Mutating a helical minibinder against an S26 peptidase domain

The starting design is a minibinder of 65 residues that sets three helices against its target, a peptidase S26 domain-containing protein from Actinomycetota.

Starting design: MSDEEIVKRLGSFLEKNNFDIEEFFEKITQEELEKIFEILKKPELSSKDYDELKKIIKEILKKKQ

Target: MASRAVGPRLEWVVRRLVVEGASMAPTYPPGERLTALRPWRRVREGDVVVVRDPRDPERWLLKRCVARRARWIEVRGDNEAASTDSRDFGPLDVADVAYVVPRPRPAPVAGPAALHGG

Folding the sequences together gives this model.
């Protein structure tokens, strides 16, 4: 009879990350450690997601979902001046979201509108 | 039921019962994950199944790191 003990590998369900680059600073500065999970619910505005870089699929990106229209999401880094994101490569298919950070830190929304964020 | 659907079922269960998702996945082993998936893939869960899930999850969360 078929084995019923075989399920997904734990490393498929949960991914441990070390943040590289400044695109999510100060929310997630370089060197920050965090855990991300296979999507366990609908991806929505405010979520921090892990996607493959559509321009270099060997690279992973950590970005914030800032809008969703049907299956398409717009992603942006919290550090606008240091982020390559949907403003550069367009929206992503939500099906291509590999992981979602549980309990995402809030974006820096209360500050002066990036006029001084440079 | 796909693995993605089972993950969503697990996530919903953890959230509904106020279990810490990050701590849970930090402490779980491969063998424990398989045990949980065997229960969650059933088309219908009995009250005993839910009690067993809670027991397994509580034991995982009791572990020291």
């Amino acid at each position: 009879m078929a084995s019923r003990a075989v399920g997904p590998r734990l490393e498929w369900v949960v991914r441990r990350l070390v943040v590289e680059g400044a695109s999510m600073a100060p929310t997630y500065p370089p060197g920050e450690r965090l855990t991300a999970l296979r999507p366990w619910r609908r991806v929505r505005e405010g979520d921090v997601v892990v996607v493959r870089d559509p321009r270099d699929p060997e690279r992973w990106l950590l970005k914030r979902c800032v809008a969703r229209r049907a299956r398409w999401i717009e992603v942006r880094g919290d550090n606008e001046a240091a982020s390559t994101d949907s403003r550069d490569f367009g929206p992503l298919d939500v099906a291509d979201v590999a992981y979602v950070v549980p309990r995402p830190r809030p974006a820096p929304v209360a500050g002066p509108a990036a006029l001084h964020g440079g | 039921m796909s693995d993605e659907e089972i993950v969503k079922r697990l996530g919903s269960f953890l959230e509904k019962n106020n279990f810490d998702i990050e701590e849970f996945f930090e402490k779980i082993t491969q063998e424990e994950l398989e045990k949980i998936f065997e229960i969650l893939k059933k088309p219908e869960l009995s009250s005993k199944d839910y009690d067993e899930l809670k027991k397994i999850i509580k034991e995982i969360l009791k572990k020291k790191q």

Binder helix 1 lies against target P8, W12, R38 and W40. In the following loop, binder D20 forms a salt bridge with target R103. Helix 2 rests F25 on a hydrophobic patch of target V13, V14 and L37, while helix 3 meets target P8, R9 and L10.

Every statement about binding comes from a computed assessment of a predicted structure, and nothing is measured. Each trial mutates the binder and is compared with the parent sequence, the best design up to that point, which changes only when mutations are explicitly kept.

1. What does L33→R do in helix 3, where the leucine rests against target L10? The modelled interface deteriorates. The arginine still touches target L10 and hydrogen-bonds to the backbone of target V6 and P8, but binder E4 loses its salt bridge with target R38. The new bonds probably do not repay the cost of putting a charge in a hydrophobic spot.

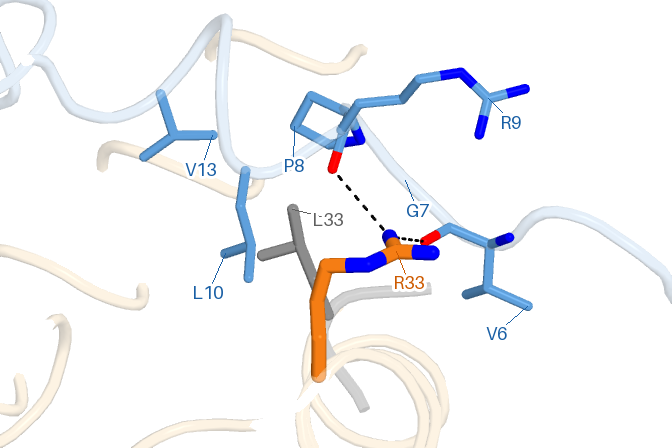
L33→R beside target V6, P8 and L10, with the old side chain in gray, the new one in orange and target residues in blue. Each close-up shows one of several predicted models, with close polar atoms joined by dashes; the text goes by what most predictions agree on, which may be fewer bonds.

2. Can the binder take V7→G and F37→H, replacing side chains that touch target W40 and P8, respectively? The pair is predicted to be severely damaging. No reliable bound arrangement emerges. Both mutations remove hydrophobic surface, and glycine may also loosen helix 1, but their effects cannot be separated.

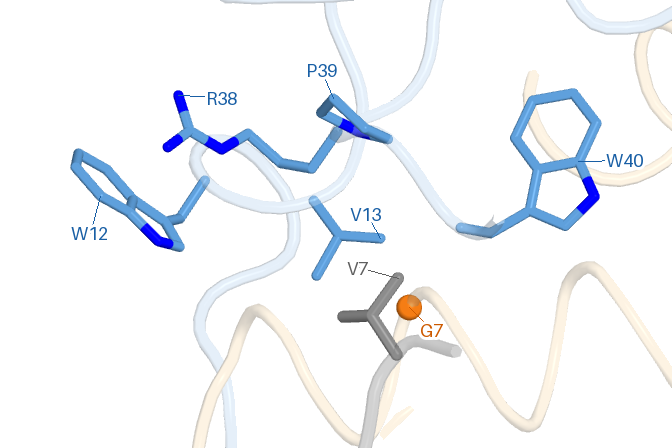
V7→G with target W12, R38 and W40.

3. What follows from D3→F and L33→M, where the aspartate meets target P8 and W12 and the leucine meets target L10? The predicted effect is strongly negative. The binder cannot be placed with confidence, leaving no contacts to explain why.

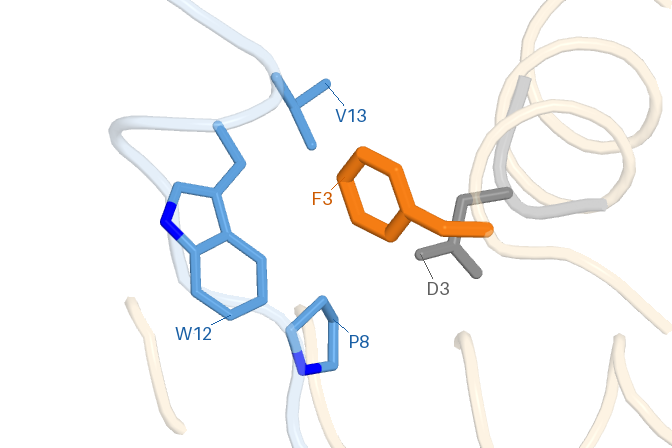
D3→F near target P8, W12 and V13.

4. How do D3→E and Q30→K fare? Binder D3 touches target P8 and W12, while Q30 lies against target R9 and hydrogen-bonds to the backbone of target P8 and L10. Together the mutations are predicted to be damaging. Binder E3 retains the old contacts, but K30 only grazes target L10. The lost backbone bonds and a positive charge near target R9 are plausible causes.

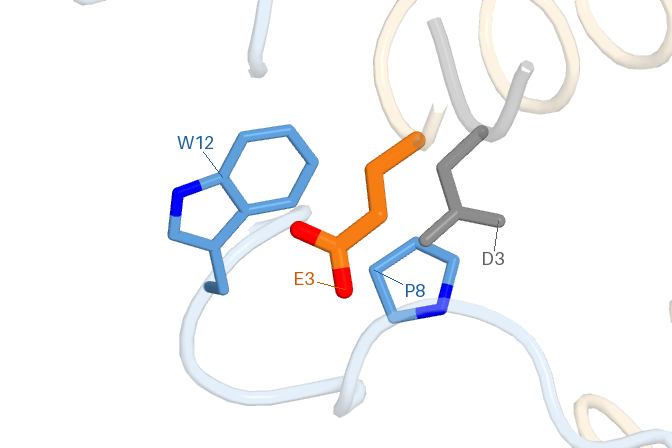
D3→E alongside target P8 and W12.

5. What if Q30→E alone replaces that glutamine, with its bonds to the backbone of target P8 and L10? The modelled interface improves, and the mutation is kept. The glutamate contacts target G7 and R9 and hydrogen-bonds to the backbone of target R9 and L10, while binder D3 gains a salt bridge with target R9. A carboxylate probably suits the start of this target helix, where backbone NH groups are exposed.

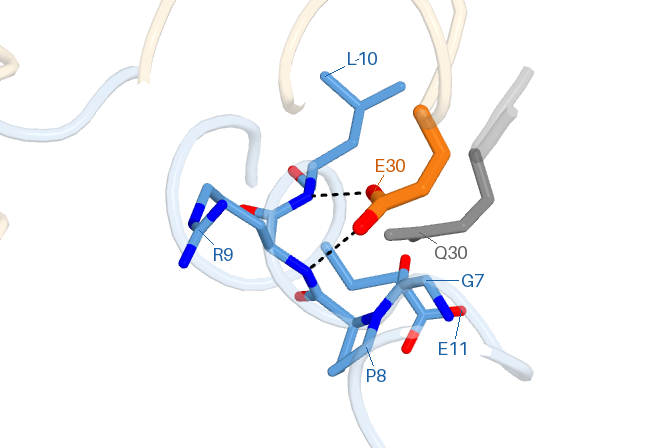
Q30→E among target G7, P8, R9 and L10.

6. What comes of combining V7→A, L33→F and E34→R? The valine touches target W12 and W40, the leucine touches target R9 and L10, and the glutamate just reaches target R4 and R9. The predicted effect is negative. Binder A7 meets target V13 instead of the tryptophans, and F33 spreads over target P8, R9, L10 and V13. Binder R34 sits close to target R9, so repulsion may add to the cost of the lost tryptophan contacts.

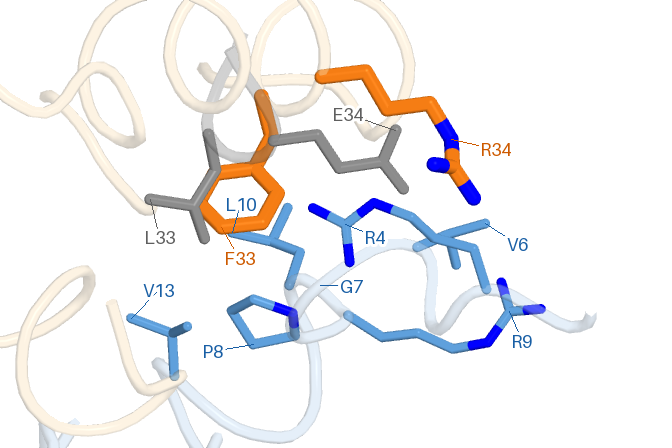
L33→F and E34→R with target P8, R9, L10 and V13.

7. How does the interface respond to D3→L, S12→I and E34→H? Binder D3 pairs with target R9 and touches target W12, S12 brushes target W40, and E34 brushes target R4 and R9. The modelled interface deteriorates sharply. Binder L3 contacts target P8 and W12 without the salt bridge, I12 stays marginal, and H34 touches target G7 and bonds to the backbone of target P8. Removing two acids near an arginine-rich stretch may be the cost.

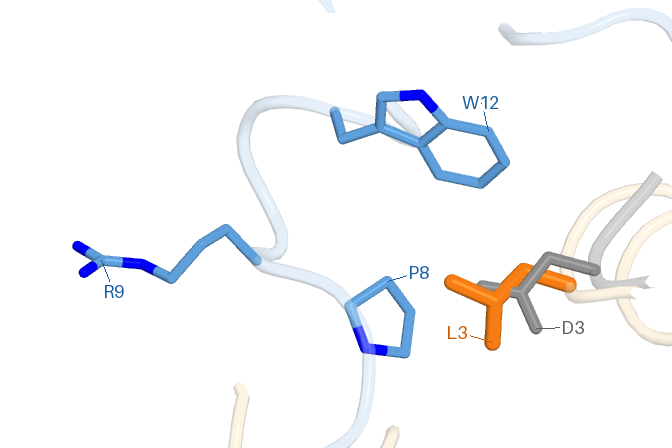
D3→L beside target P8, R9 and W12.

8. What happens with E22→V and I28→L? The helix 2 glutamate touches target P102 and forms a salt bridge with target R103, and the loop isoleucine leans on target L10. The pair is predicted to be advantageous, and both are kept in the parent sequence. Binder V22 lies against target P102 and R103, L28 stays on target L10, and V7 gains contact with target R38. Better nonpolar fit may outweigh the lost salt bridge, though neither mutation can be credited alone.

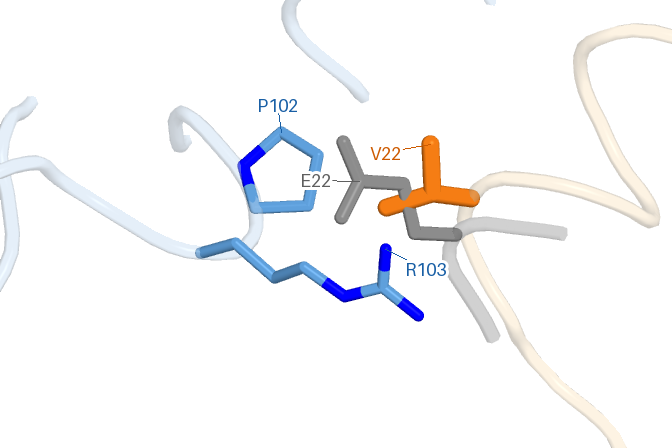
E22→V next to target P102 and R103.

9. What does V22→D do to that valine's seat on target P102 and R103? The predicted effect is large and negative. The aspartate hardly reaches either residue, and binder K8 loses target P39. Aspartate probably offers neither valine's nonpolar surface nor the reach that lets glutamate pair with the arginine.

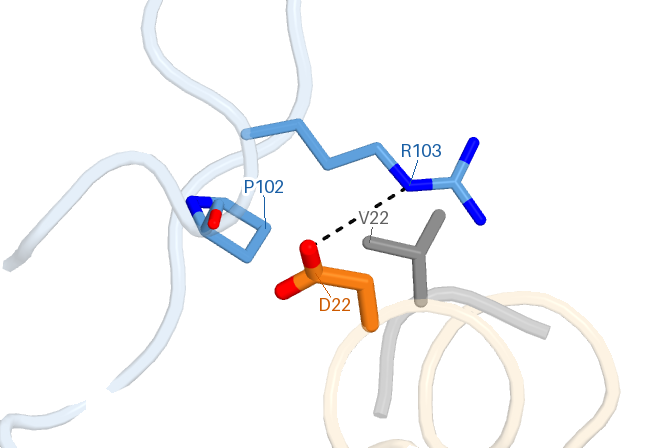
V22→D with target P102 and R103.

10. Can D3→R and F37→N stand in for residues that touch target W12 and R9, respectively? They are predicted to be highly damaging. The binder shifts: R3 still meets target W12, but N37 finds no stable partner. Losing the aromatic ring, reversing the charge at position 3, or both could drive the movement.

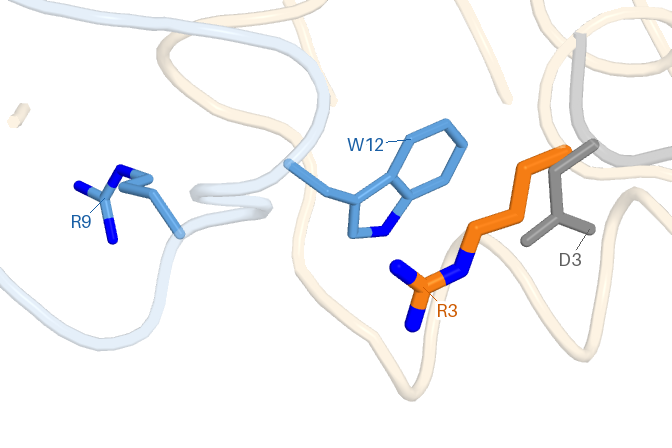
D3→R near target R9 and W12.

11. What is the effect of E15→I, T29→I and E31→D? Binder E15 hydrogen-bonds to target W40, T29 touches target A5, and E31 skims target R4. The modelled interface improves, so all three are kept. Binder I15 only brushes target W40 and R41, and I29 remains on target A5. Binder D31 now lies against target R4 and bonds to its backbone, partly through its own. A firmer hold on this target loop is a likely explanation, although no mutation is isolated.

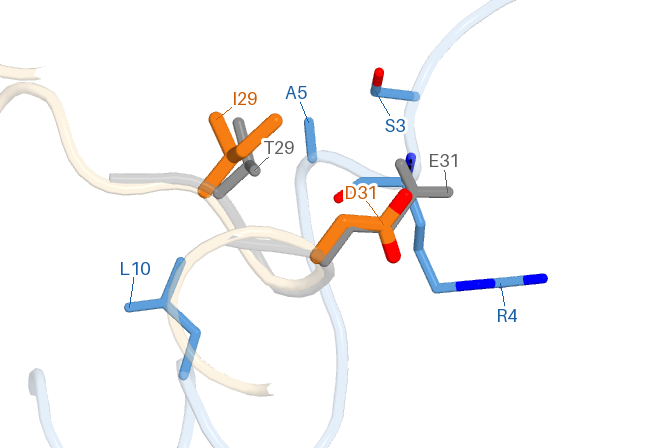
E31→D and T29→I with target S3, R4 and A5.

12. How does D3→L behave alone, now that the aspartate's contact is with target W12? The modelled interface deteriorates greatly. The leucine touches target W12 and R38, but binder E4 and V7 both lose target W12, and I29 loses target A5. The leucine may disturb how its neighbours sit around the tryptophan.

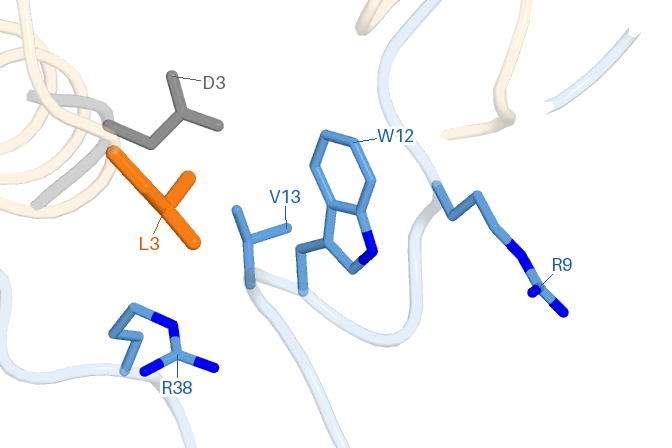
D3→L among target R9, W12 and R38.

13. What about D3→E, D31→R and F37→S, at residues that engage target W12, R4 and R9, respectively? This combination is predicted to be very damaging. It yields no dependable bound structure. An arginine facing target R4 and the loss of the phenyl ring are both possible causes.

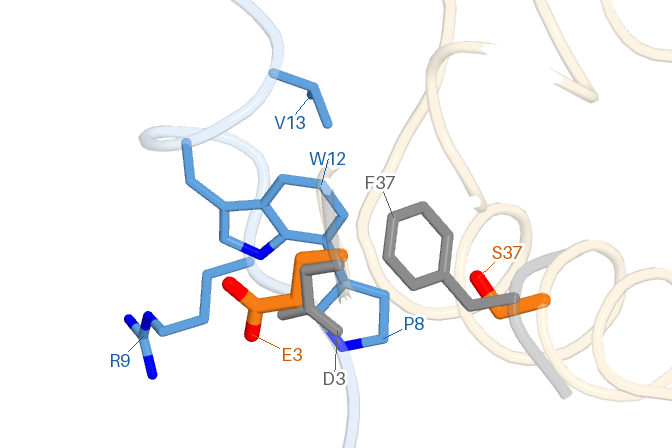
D3→E and F37→S with target P8, R9 and W12.

14. Where do E4→P, E34→R and F37→R lead? Binder E4 touches target W12 and pairs with target R38, while E34 grazes target R9 and F37 rests against it. The predicted effect is heavily negative, and the binder's placement is uncertain. Proline cannot form the salt bridge, and the added arginines may repel target R9.

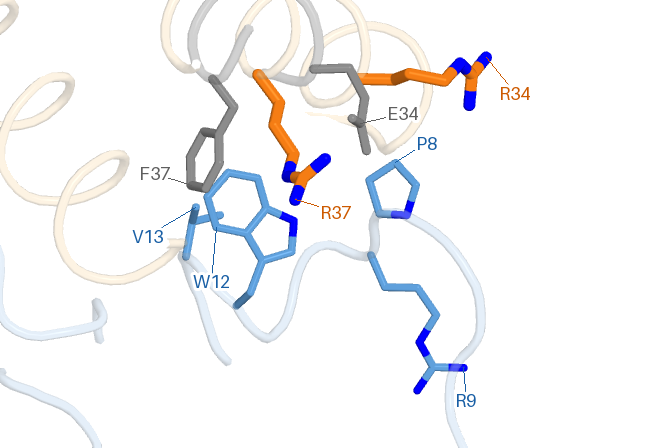
F37→R and E34→R near target P8, R9 and W12.

15. How do E30→R and E34→Y affect helix 3? Binder E30 bonds to the backbone of target R4, A5, G7, R9 and L10, whereas E34 only skims target R9. The modelled interface deteriorates markedly. Binder R30 retains just a faint contact with target L10, and Y34 lies along target A5, V6 and G7. As with lysine, a positive side chain at position 30 seems unable to replace one that accepts hydrogen bonds.

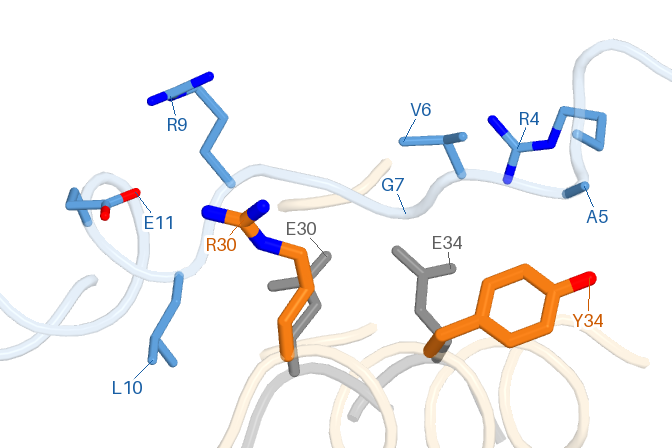
E30→R and E34→Y with target R4, A5, V6, G7, R9 and L10.

16. Can lysines serve in L28→K and F37→K, where the old residues lean on target L10 and R9, respectively? The substitutions are predicted to be severely damaging. The binder moves, K28 has no lasting target contact, and K37 meets target W12. Both sites probably prefer uncharged, hydrophobic side chains.

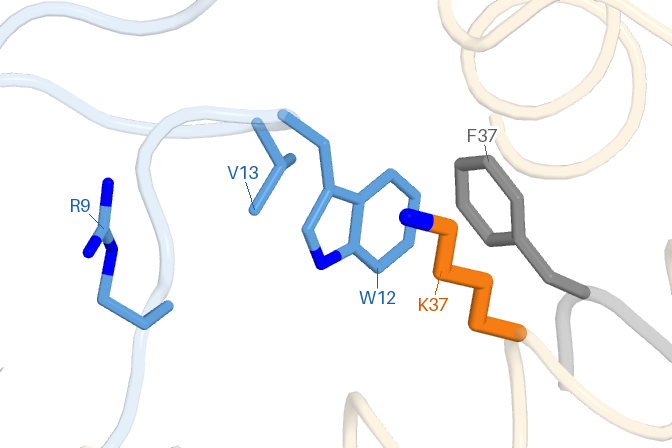
F37→K beside target R9, W12 and V13.

17. What do E34→D and F37→I do around target R9, which the glutamate brushes and the phenylalanine rests on? Their predicted effect is strongly negative. No trustworthy bound arrangement is found. Since charge and hydrophobic character are preserved, the ring's shape may matter, though aspartate could also weaken helix 3.

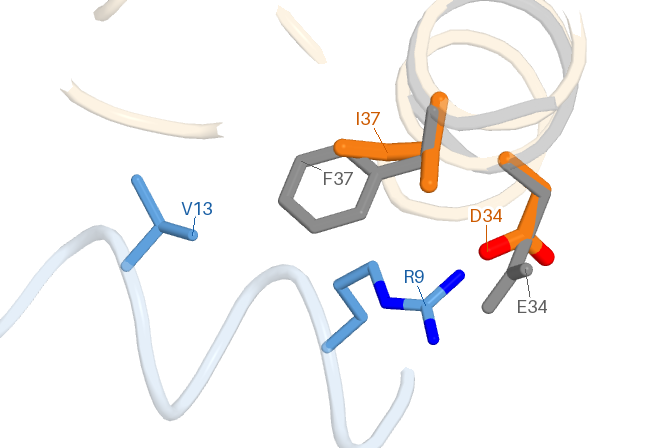
E34→D and F37→I laid onto the earlier design's pose, with target R9 and V13.

18. What does F25→L change where the ring covers target V13, V14 and L37? The modelled interface deteriorates substantially. The leucine retains target L37, touches target P102 and makes a backbone hydrogen bond to target R16, but leaves both valines. It is probably too small to span the patch.

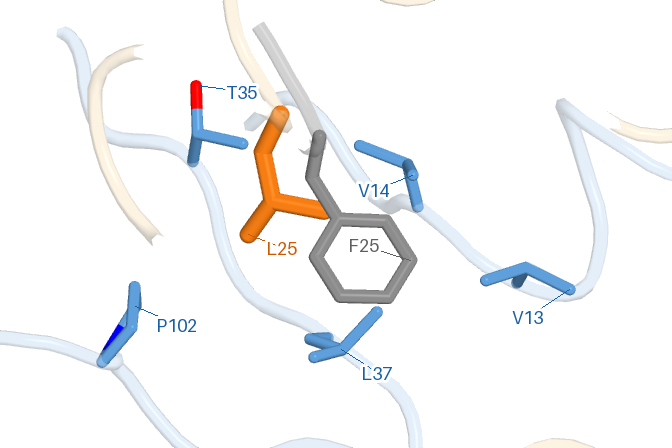
F25→L among target V13, V14, L37 and P102.

19. How do E30→F, L33→P and F37→L fare together? Binder E30 bonds along the target backbone between R4 and L10, L33 contacts target R9, L10 and V13, and F37 touches target R9. The set is predicted to be highly damaging, and the binder finds no convincing position. A phenyl ring cannot replace the carboxylate's hydrogen bonds, and proline probably distorts helix 3.

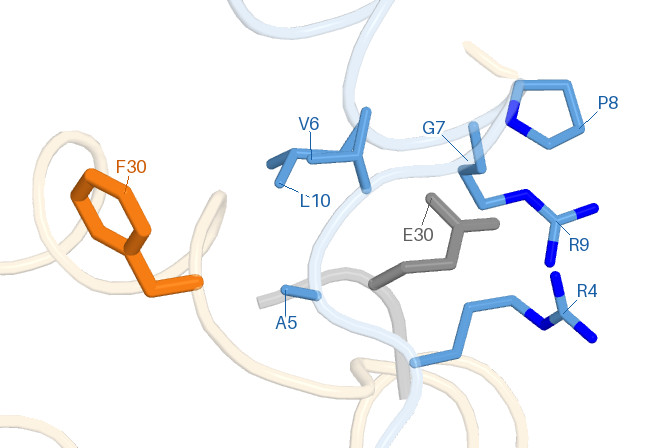
E30→F laid onto the earlier design's pose, with target R4, G7, R9 and L10.

The best design is the parent sequence from trial 11, carrying E15→I, E22→V, I28→L, T29→I, Q30→E and E31→D. Its interface is modelled with confidence and is predicted to be far better than the starting one.

Best design: MSDEEIVKRLGSFLIKNNFDIVEFFEKLIEDELEKIFEILKKPELSSKDYDELKKIIKEILKKKQ

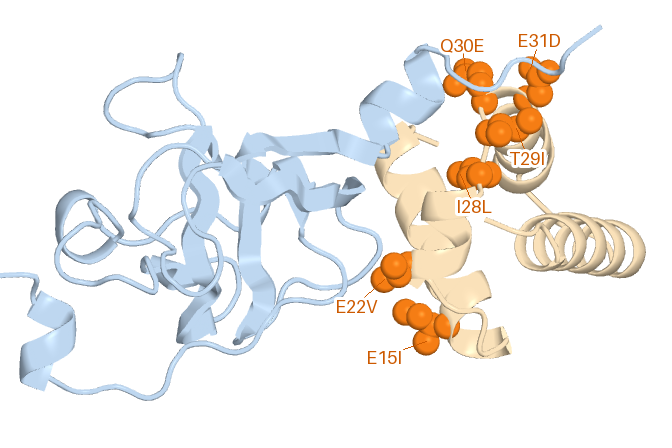
The whole final complex, with the target in pale blue, the binder in pale orange and side chains that differ from the start as orange spheres.

The predictions favor a binder that holds the target backbone from R4 to L10. Glutamate at binder position 30 is the one gain shown in isolation, and binder I29 and D31 extend the contact along the target loop. Hydrophobic side chains carry much of the rest: binder F25 on target V13, V14 and L37, binder L28 and L33 on target L10, and binder V22 on target P102 and R103, beside the salt bridge from binder D20. Binder F37 appears worth keeping against target R9, although it is only ever changed alongside other positions. In helix 1, the favored design retains D3, E4, V7 and K8 against target W12 and the target stretch from R38 to R41.

The predictions argue against positive charge on the helix 3 face that meets target R9, leucine at binder position 3 or 25, and aspartate at 22. Glycine and proline in the helices also look risky, though that evidence comes only from combined mutations.